Interviewer: The target is a metal-binding protein from Alphaproteobacteria, with this sequence: MPDDDQPLLHVCVTCKNAKLPAPGEDDPAHGRVLYERIAVKLQGDAEAPIAVEPIVCMANCEQGCSVAISAPGKWSYLLGHLTPDHADDLITYGAAFRASKKGTVFRSKRPASLYDAIVARFPGMLAKDEEPQT

The starting antibody Fv, numbered sequentially along each chain, is: VH: QVQLQESGPGLVKPSETLSLTCSVSGGSIRGVSVTWIRQPPGKGLEWVGYINDKGSTYYNPSLKSRITISVAPSKNHFSLELTSMTAADTAVYYCARSGDYTGLKLAYWGQGTLVTVSS VL: DIVMTQSPVSLPVTPGEPASISCNSSQSSPRNRRNRKPDWYLQKPGQSPKLMIYLTPFQSFGVPDRFSGSGSGTDFTLKISRVEAEDVGVYYCMQVFQGLITFGPGTRVDIK

This is the structural model for those sequences.
Amino acid sequence: MPDDDQPLLHVCVTCKNAKLPAPGEDDPAHGRVLYERIAVKLQGDAEAPIAVEPIVCMANCEQGCSVAISAPGKWSYLLGHLTPDHADDLITYGAAFRASKKGTVFRSKRPASLYDAIVARFPGMLAKDEEPQT
Amino acid sequence: QVQLQESGPGLVKPSETLSLTCSVSGGSIRGVSVTWIRQPPGKGLEWVGYINDKGSTYYNPSLKSRITISVAPSKNHFSLELTSMTAADTAVYYCARSGDYTGLKLAYWGQGTLVTVSS
Amino acid sequence: DIVMTQSPVSLPVTPGEPASISCNSSQSSPRNRRNRKPDWYLQKPGQSPKLMIYLTPFQSFGVPDRFSGSGSGTDFTLKISRVEAEDVGVYYCMQVFQGLITFGPGTRVDIK
């Protein structure tokens, strides 16, 4: 069976966190480092709860690093102010998001580092498409 | 910069244990993943196993009962032991290390060392 | 569980022309398919393998822009926009699934 209920985490690979030292000339953006940490951890996880994909821009660079999480039938959330050190907590959050029917993860159910990370939410992009596409 | 060098015997008798060491210079093995790969003469690459940055081990299932990989961080070395050697284990053995940034799984490779199992 | 294939097995090329190498993976279960972003390695004659593309599509350090990786799911492609003589060797795709590393069988690229 495909992992159709697996949430998708999009990570902005060009975003920077203003509270961190600026990357050197040959260093990747903080968002690229965050993406790579998550991707490697998920490949190492026998029971990966989420999928991760890179994306160039989510129009939230001023509140970077930014990620978005979505799944069919759930609200989607934009998170900001992240650093590469949030990789494990984002995976934990993703598992809670997956278990939540509508994607709401109450503050007490989030890792503490993500208490104030949610910037926005919006209706799911796949909510209207209940039928398999051919 | 980061350089890896395999060392160990080039000839192993059947049924004996292969023991290889990888010496790392120009960078640390702490906080990185370290890997062994082999290549039978004229054939493709075969993963043997690795230890990730958290110390968890992952072994090729076809070999796993015969593999032990360990690290010696104070010496900046890691090692492979492969038991019950047969002619099928004749190969060039490579060590590898991940990069300083997390996505680069096999960023640095040793030169490889040929191990022949002679009956 | 994962079986990796590459095509073609051997690819004769003319310098200056494009080249394309395919990598396909299969498994008994489709789980975690979206996180399977392969690496690509080039082994030049007499040398150790060298990382070219990681977590498709990202280029490793020092890799010329003529190399690009793409694909999703089970089907991935390495392209060389203009082959040069130094590009000869065997190209291996590599995938990680549930922490286990699998290499493809390799594609040998030679100048015609």

Designer: Every structure and binding outcome here is computed by a model, not measured.

Interviewer: Is tryptophan in place of heavy-chain Tyr58 a predicted improvement or regression from the starting design?

Designer: Neither; it performs on par. Neither ring makes steady contact with the target. A few contacts drop out elsewhere, including heavy-chain Lys105's hydrogen bond to target Gln43, at no evident cost. The starting design remains our template, the best so far.

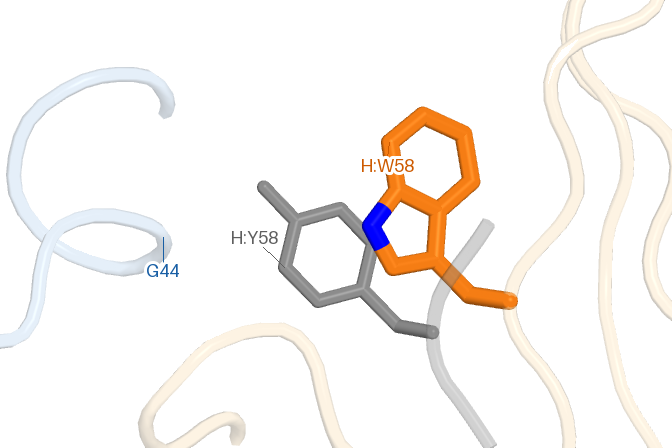
Tryptophan in place of heavy-chain Tyr58 near target Gly44, with the old side chain gray, the new one orange and the target blue. Each close-up shows one of several predicted models, with close polar atoms joined by dashes; some don't hold up in repeat predictions, and the text doesn't count them.

Interviewer: Does leucine in place of light-chain Lys37 reduce predicted affinity?

Designer: Yes, it seems to fall sharply, and the model cannot place the variant reliably. In CDR-L1, Lys37 forms a salt bridge with target Glu53 and a backbone hydrogen bond to target Gln43. Leucine keeps the backbone but has no charge, so losing the salt bridge is the likelier cause.

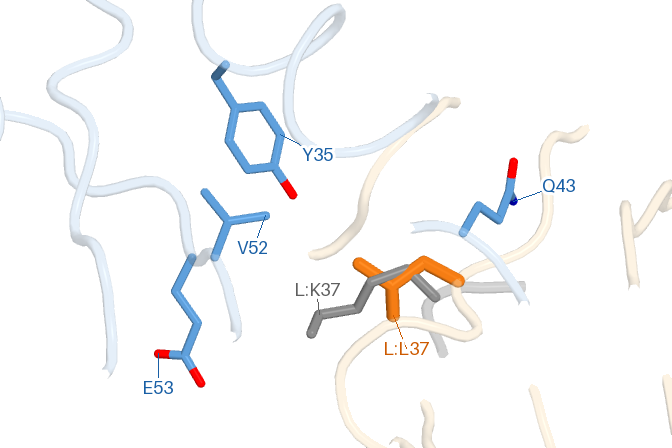
Leucine in place of light-chain Lys37, with target Tyr35, Gln43, Val52 and Glu53.

Interviewer: Do aspartates in place of both heavy-chain Gly103 and light-chain Tyr54 make the modelled binding better?

Designer: No, it is far worse, with no dependable docking. Gly103's backbone hydrogen-bonds to target Glu36, while Tyr54 rests against that glutamate and hydrogen-bonds to both it and target Arg32. Two new negative charges beside Glu36 could repel it, and the aromatic ring is gone too. The paired mutations leave the blame unassigned.

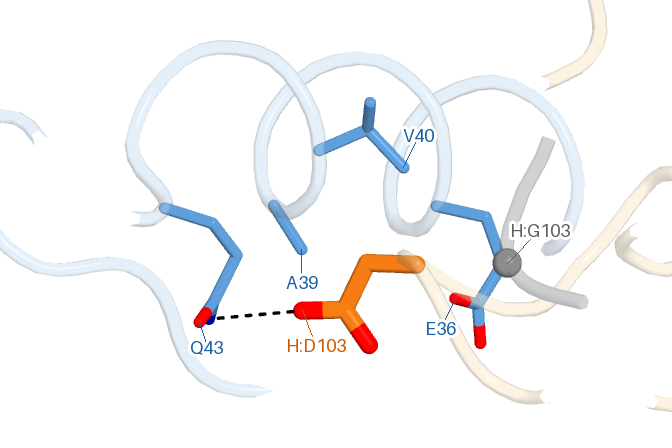
Aspartate in place of heavy-chain Gly103, with target Glu36, Ala39, Val40 and Gln43.

Interviewer: How does leucine in place of light-chain Asn35 stack up against the template on predicted binding?

Designer: Far behind it, and its position on the target is uncertain. Asn35 lies against target Leu42 and Ala51, and its side chain hydrogen-bonds to the backbone of target Ile50 and Val52. Leucine is similar in size but cannot make those bonds, which probably leaves polar backbone groups without partners.

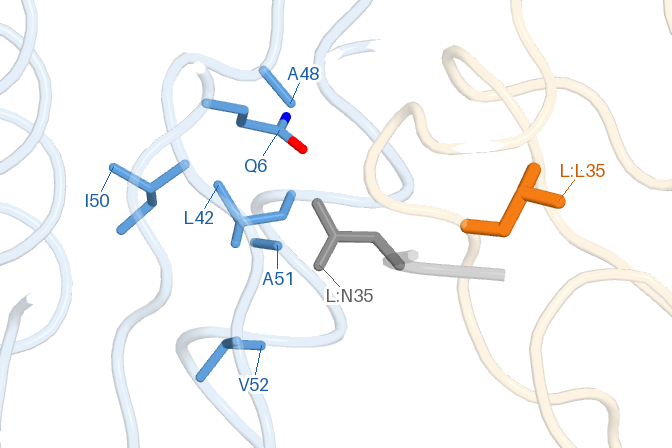
Leucine in place of light-chain Asn35, overlaid on the template's pose, with target Leu42, Ile50, Ala51 and Val52.

Interviewer: And serine in place of light-chain Asn35: a predicted improvement or a regression?

Designer: A large regression, again without a trustworthy structure. Serine can hydrogen-bond, but its short hydroxyl side chain probably cannot reach both backbone partners as the amide does. Polarity alone seems insufficient.

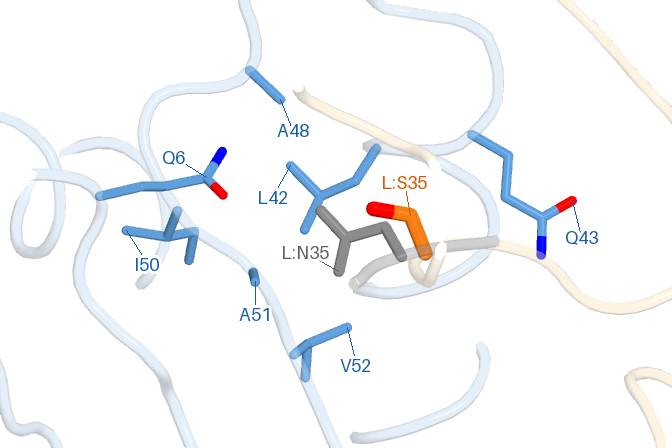
Serine in place of light-chain Asn35, with target Leu42, Ile50, Ala51 and Val52.

Interviewer: Does tyrosine in place of light-chain Gly99 lower the expected affinity?

Designer: No, it seems steady. This CDR-L3 glycine only grazes target Gln43 and Gly44. Tyrosine settles against Gly44, while heavy-chain Lys105 loses its bond to target Gln43. There is room for a ring but no net gain, so the template stays.

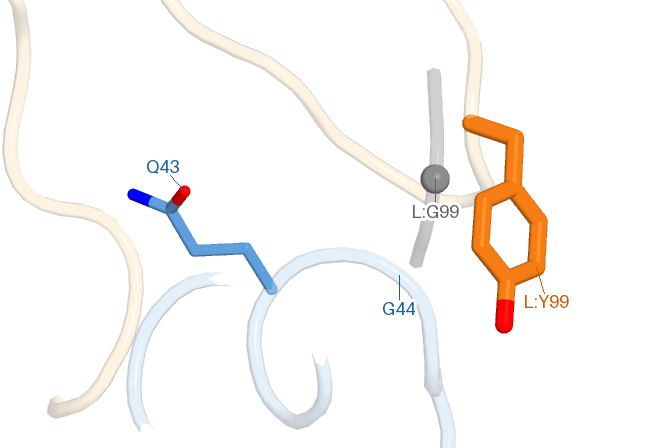
Tyrosine in place of light-chain Gly99, with target Gln43 and Gly44.

Interviewer: Is binding predicted to get better with valine in place of light-chain Asn35 and histidine in place of light-chain Phe97?

Designer: No, it gets much worse, and no convincing complex emerges. Valine lacks the amide that bonds to the target's backbone, whereas Phe97 only brushes target Gln43. The earlier Asn35 variants make valine the main suspect, but histidine's effect is not isolated.

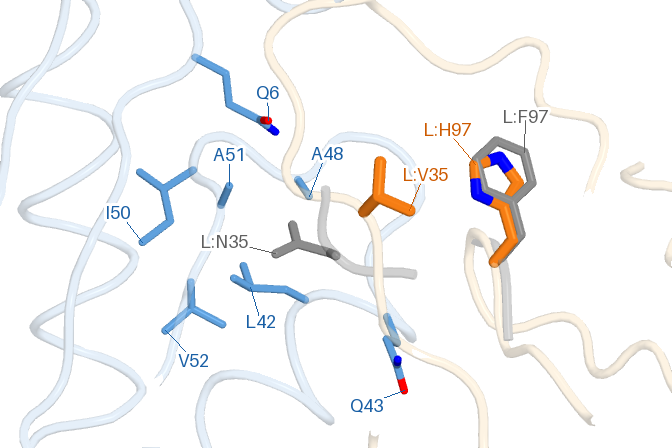
Valine and histidine in place of light-chain Asn35 and Phe97, overlaid on the template's pose, with target Gln43, Ile50 and Val52.

Interviewer: Where does lysine in place of light-chain Phe58 stand against the template on computed binding?

Designer: Far behind, with its placement unresolved. Phe58, in CDR-L2, sits against target Arg32, Tyr35 and Pro54, all of which can offer a ring broad contact. Lysine probably fills that space poorly, and it could bring a positive charge close to Arg32.

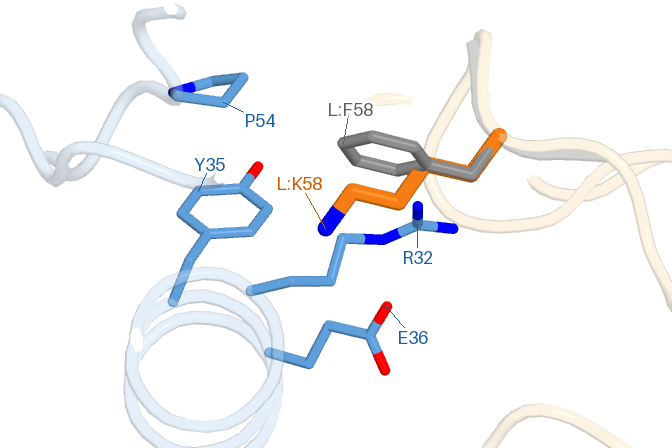
Lysine in place of light-chain Phe58, overlaid on the template's pose, with target Arg32, Tyr35 and Pro54.

Interviewer: Is isoleucine in place of light-chain Arg33 an improvement or a regression in predicted binding?

Designer: An improvement, and this variant becomes the template. Both side chains make only glancing contact with target Asp3, so the contacts don't explain the gain. Removing a charge from this arginine-rich loop may help it hold its shape, but that is conjecture.

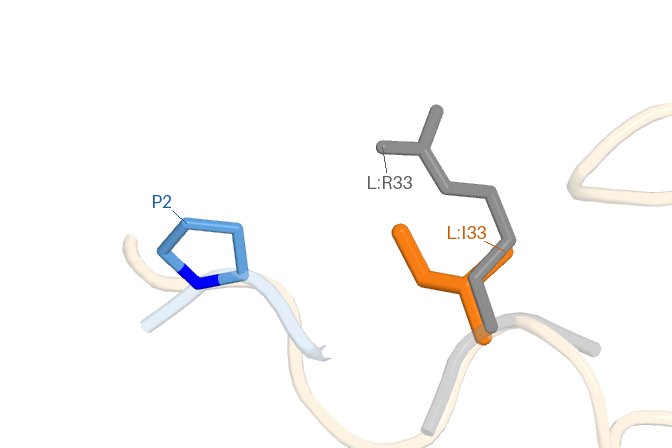
Isoleucine in place of light-chain Arg33, with target Pro2.

Interviewer: On that template, does isoleucine in place of light-chain Asn35 reduce predicted affinity?

Designer: Yes, steeply, and the model finds no reliable fit. Asn35 still bonds to the backbone of target Ile50 and Val52. Isoleucine might suit the nonpolar Leu42 and Ala51 beside them, but that apparently cannot replace the hydrogen bonds.

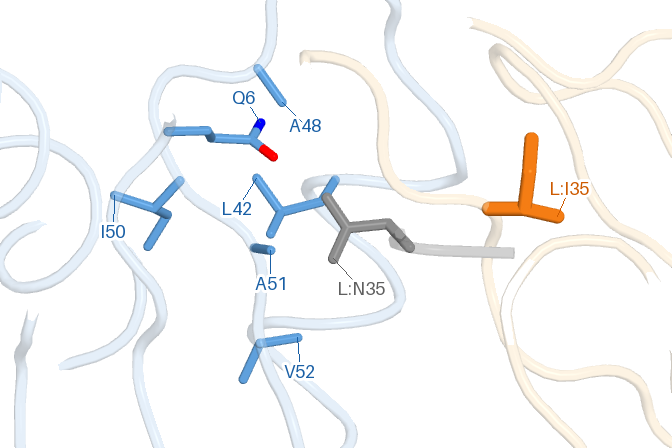
Isoleucine in place of light-chain Asn35, with target Leu42, Ile50, Ala51 and Val52.

Interviewer: Does histidine in place of light-chain Asn35 make the modelled binding better?

Designer: No, it is far worse, and the docking is doubtful. Histidine can donate and accept hydrogen bonds, but its ring is bulkier and spaces those groups differently. Taken with the other substitutions, this suggests the site needs asparagine's particular geometry.

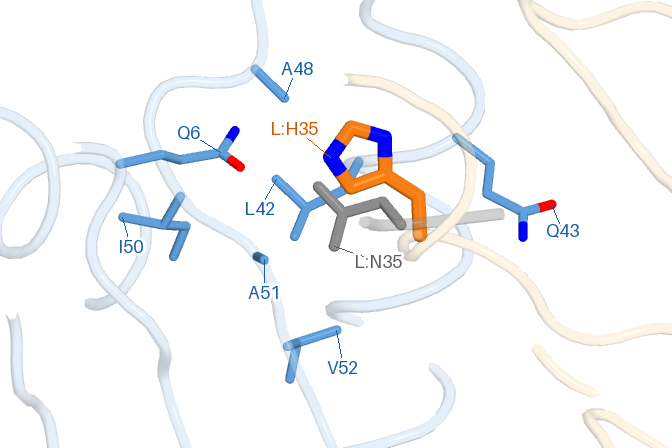
Histidine in place of light-chain Asn35, with target Leu42, Ile50, Ala51 and Val52.

Interviewer: How does phenylalanine in place of light-chain Arg34 compare with the template on expected binding?

Designer: It falls far behind, with no credible placement. In this template, Arg34 lies against target Ala51 and hydrogen-bonds to the backbone of target Gln6. A phenyl ring could supply packing but not that bond, which may explain the loss.

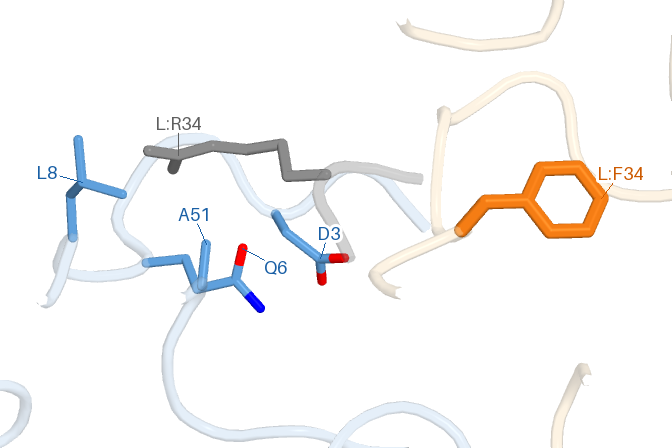
Phenylalanine in place of light-chain Arg34, overlaid on the template's pose, with target Gln6, Leu8 and Ala51.

Interviewer: What about methionine in place of light-chain Arg34: a predicted improvement or a regression?

Designer: A large regression, and the bound arrangement is again unclear. Methionine is long and flexible like arginine, so ring bulk alone cannot explain both results. Both replacements lack the charged, hydrogen-bonding tip, which seems to matter near the target's acidic N-terminal stretch.

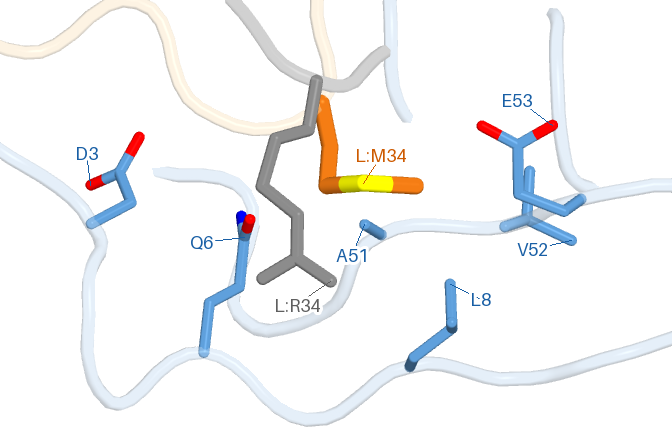
Methionine in place of light-chain Arg34, overlaid on the template's pose, with target Asp3, Gln6 and Ala51.

Interviewer: Does arginine in place of light-chain Gln98 reduce computed affinity?

Designer: No, it seems to hold level. Both residues touch target Ala46 and bond backbone to backbone with target Gln43. That bond needs no particular side chain, which probably explains the tolerance. The template keeps glutamine.

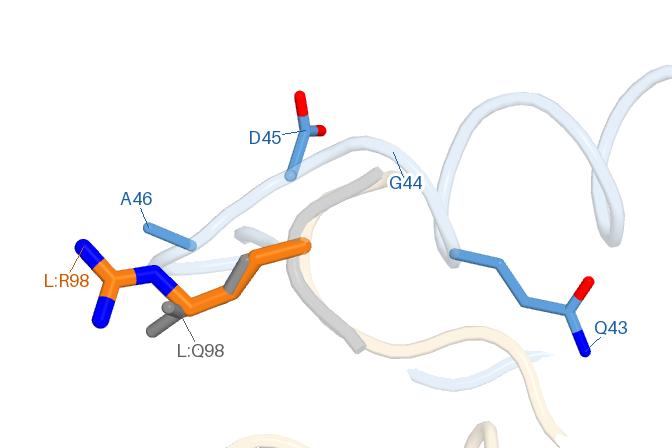
Arginine in place of light-chain Gln98, with target Gln43, Gly44, Asp45 and Ala46.

Interviewer: Do serines in place of both light-chain Asn32 and Pro57 make predicted binding better?

Designer: Yes, it goes up, and both mutations enter the template. Asn32 hydrogen-bonds to the backbone of target Leu42, whereas Ser32 only skims target Asp45 and Ala46. Position 57 has no steady contact either way.

Elsewhere, light-chain Ser29 and Arg31 gain hydrogen bonds to target Ala46 and Gln6, respectively, although Arg31 also nears the like-charged target Arg98. Light-chain Gln98 and Gly99 lose their backbone bonds to target Gln43. The loops may be settling into a better fit, but neither serine can be credited alone.

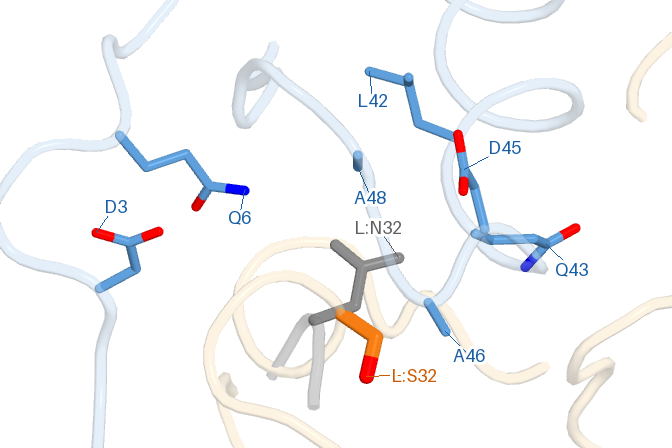
Serine in place of light-chain Asn32, with target Leu42, Asp45 and Ala46.

Interviewer: How does asparagine in place of light-chain Arg36 stack up against that template on predicted binding?

Designer: Ahead of it, so this mutation is carried forward too. Neither residue holds a contact with the target, so the effect is probably indirect. Light-chain Lys37 now packs against target Tyr35 and Val52, and light-chain Ser32 against target Gly44. Meanwhile, light-chain Ser29 loses its new bond, and heavy-chain Tyr101 and Thr102 let go of target Asp27 and Arg37, respectively.

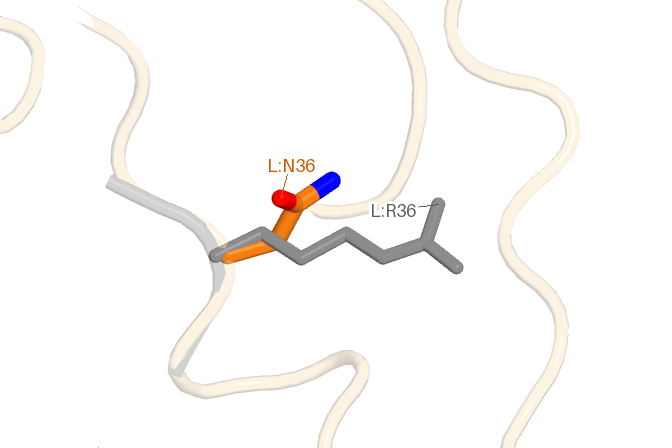
Asparagine in place of light-chain Arg36, with no target residue close enough to be drawn.

Interviewer: Is tyrosine in place of light-chain Phe58 an improvement or a regression in modelled binding?

Designer: A regression. The ring keeps its contacts with target Arg32 and Tyr35 but loses Pro54. A few contacts appear elsewhere, while light-chain Pro30 and Arg31 lose backbone hydrogen bonds to target Asp3 and Gln6, respectively. The added hydroxyl may nudge the ring out of a snug, partly nonpolar site. Phenylalanine stays.

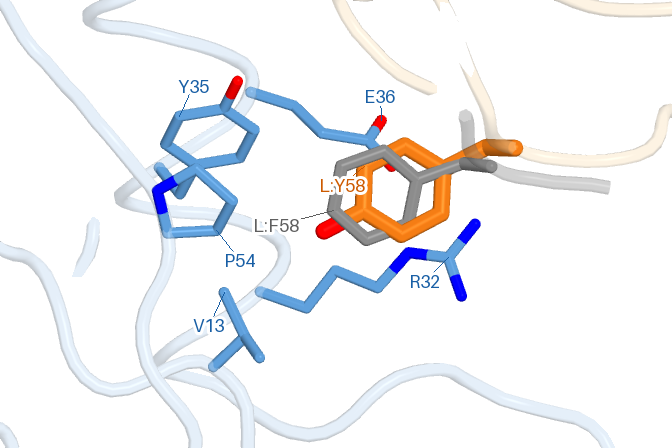
Tyrosine in place of light-chain Phe58, with target Arg32, Tyr35 and Pro54.

Interviewer: Which design is best overall?

Designer: The one with light-chain Ser32, Ile33, Asn36 and Ser57. It is predicted to bind far better than the start, and its interface is modelled with confidence.

Its sequence is: VH: QVQLQESGPGLVKPSETLSLTCSVSGGSIRGVSVTWIRQPPGKGLEWVGYINDKGSTYYNPSLKSRITISVAPSKNHFSLELTSMTAADTAVYYCARSGDYTGLKLAYWGQGTLVTVSS VL: DIVMTQSPVSLPVTPGEPASISCNSSQSSPRSIRNNKPDWYLQKPGQSPKLMIYLTSFQSFGVPDRFSGSGSGTDFTLKISRVEAEDVGVYYCMQVFQGLITFGPGTRVDIK

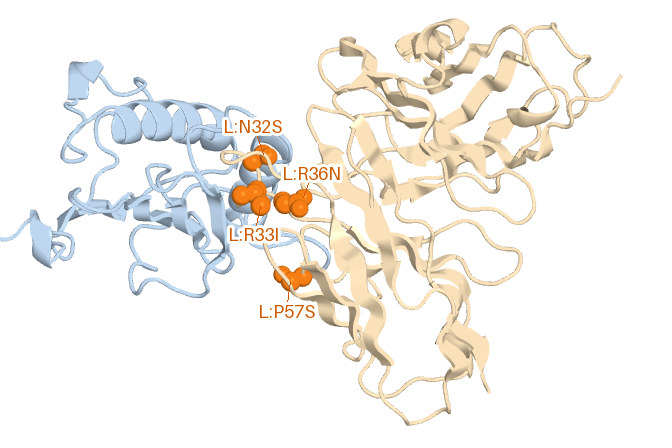
The final complex, with the target pale blue, the binder pale orange and the side chains that differ from the start as orange spheres.

Interviewer: So what does this target want from a binder?

Designer: The predictions favor an interface carried mostly by the light chain. In CDR-L1, they favor asparagine at 35 for the backbone of target Ile50 and Val52, arginine at 34 for the backbone of target Gln6, and lysine at 37 for target Glu53. In CDR-L2, they favor phenylalanine at 58 against target Arg32, Tyr35 and Pro54. Light-chain Arg31 also forms salt bridges with target Asp3 and Glu47, and light-chain Tyr54 bonds to target Arg32 and Glu36, though neither is changed on its own.

The predicted gains come from positions beside these anchors, including uncharged residues at light-chain 33 and 36, where arginine does little at the interface. Heavy-chain 58 and light-chain 98 and 99 accept the larger side chains tried, without benefit. The predictions argue against nonpolar replacements at light-chain 34, 35 and 37, even polar substitutes for Asn35, a charge or hydroxyl at light-chain 58, and the pair of aspartates beside target Glu36.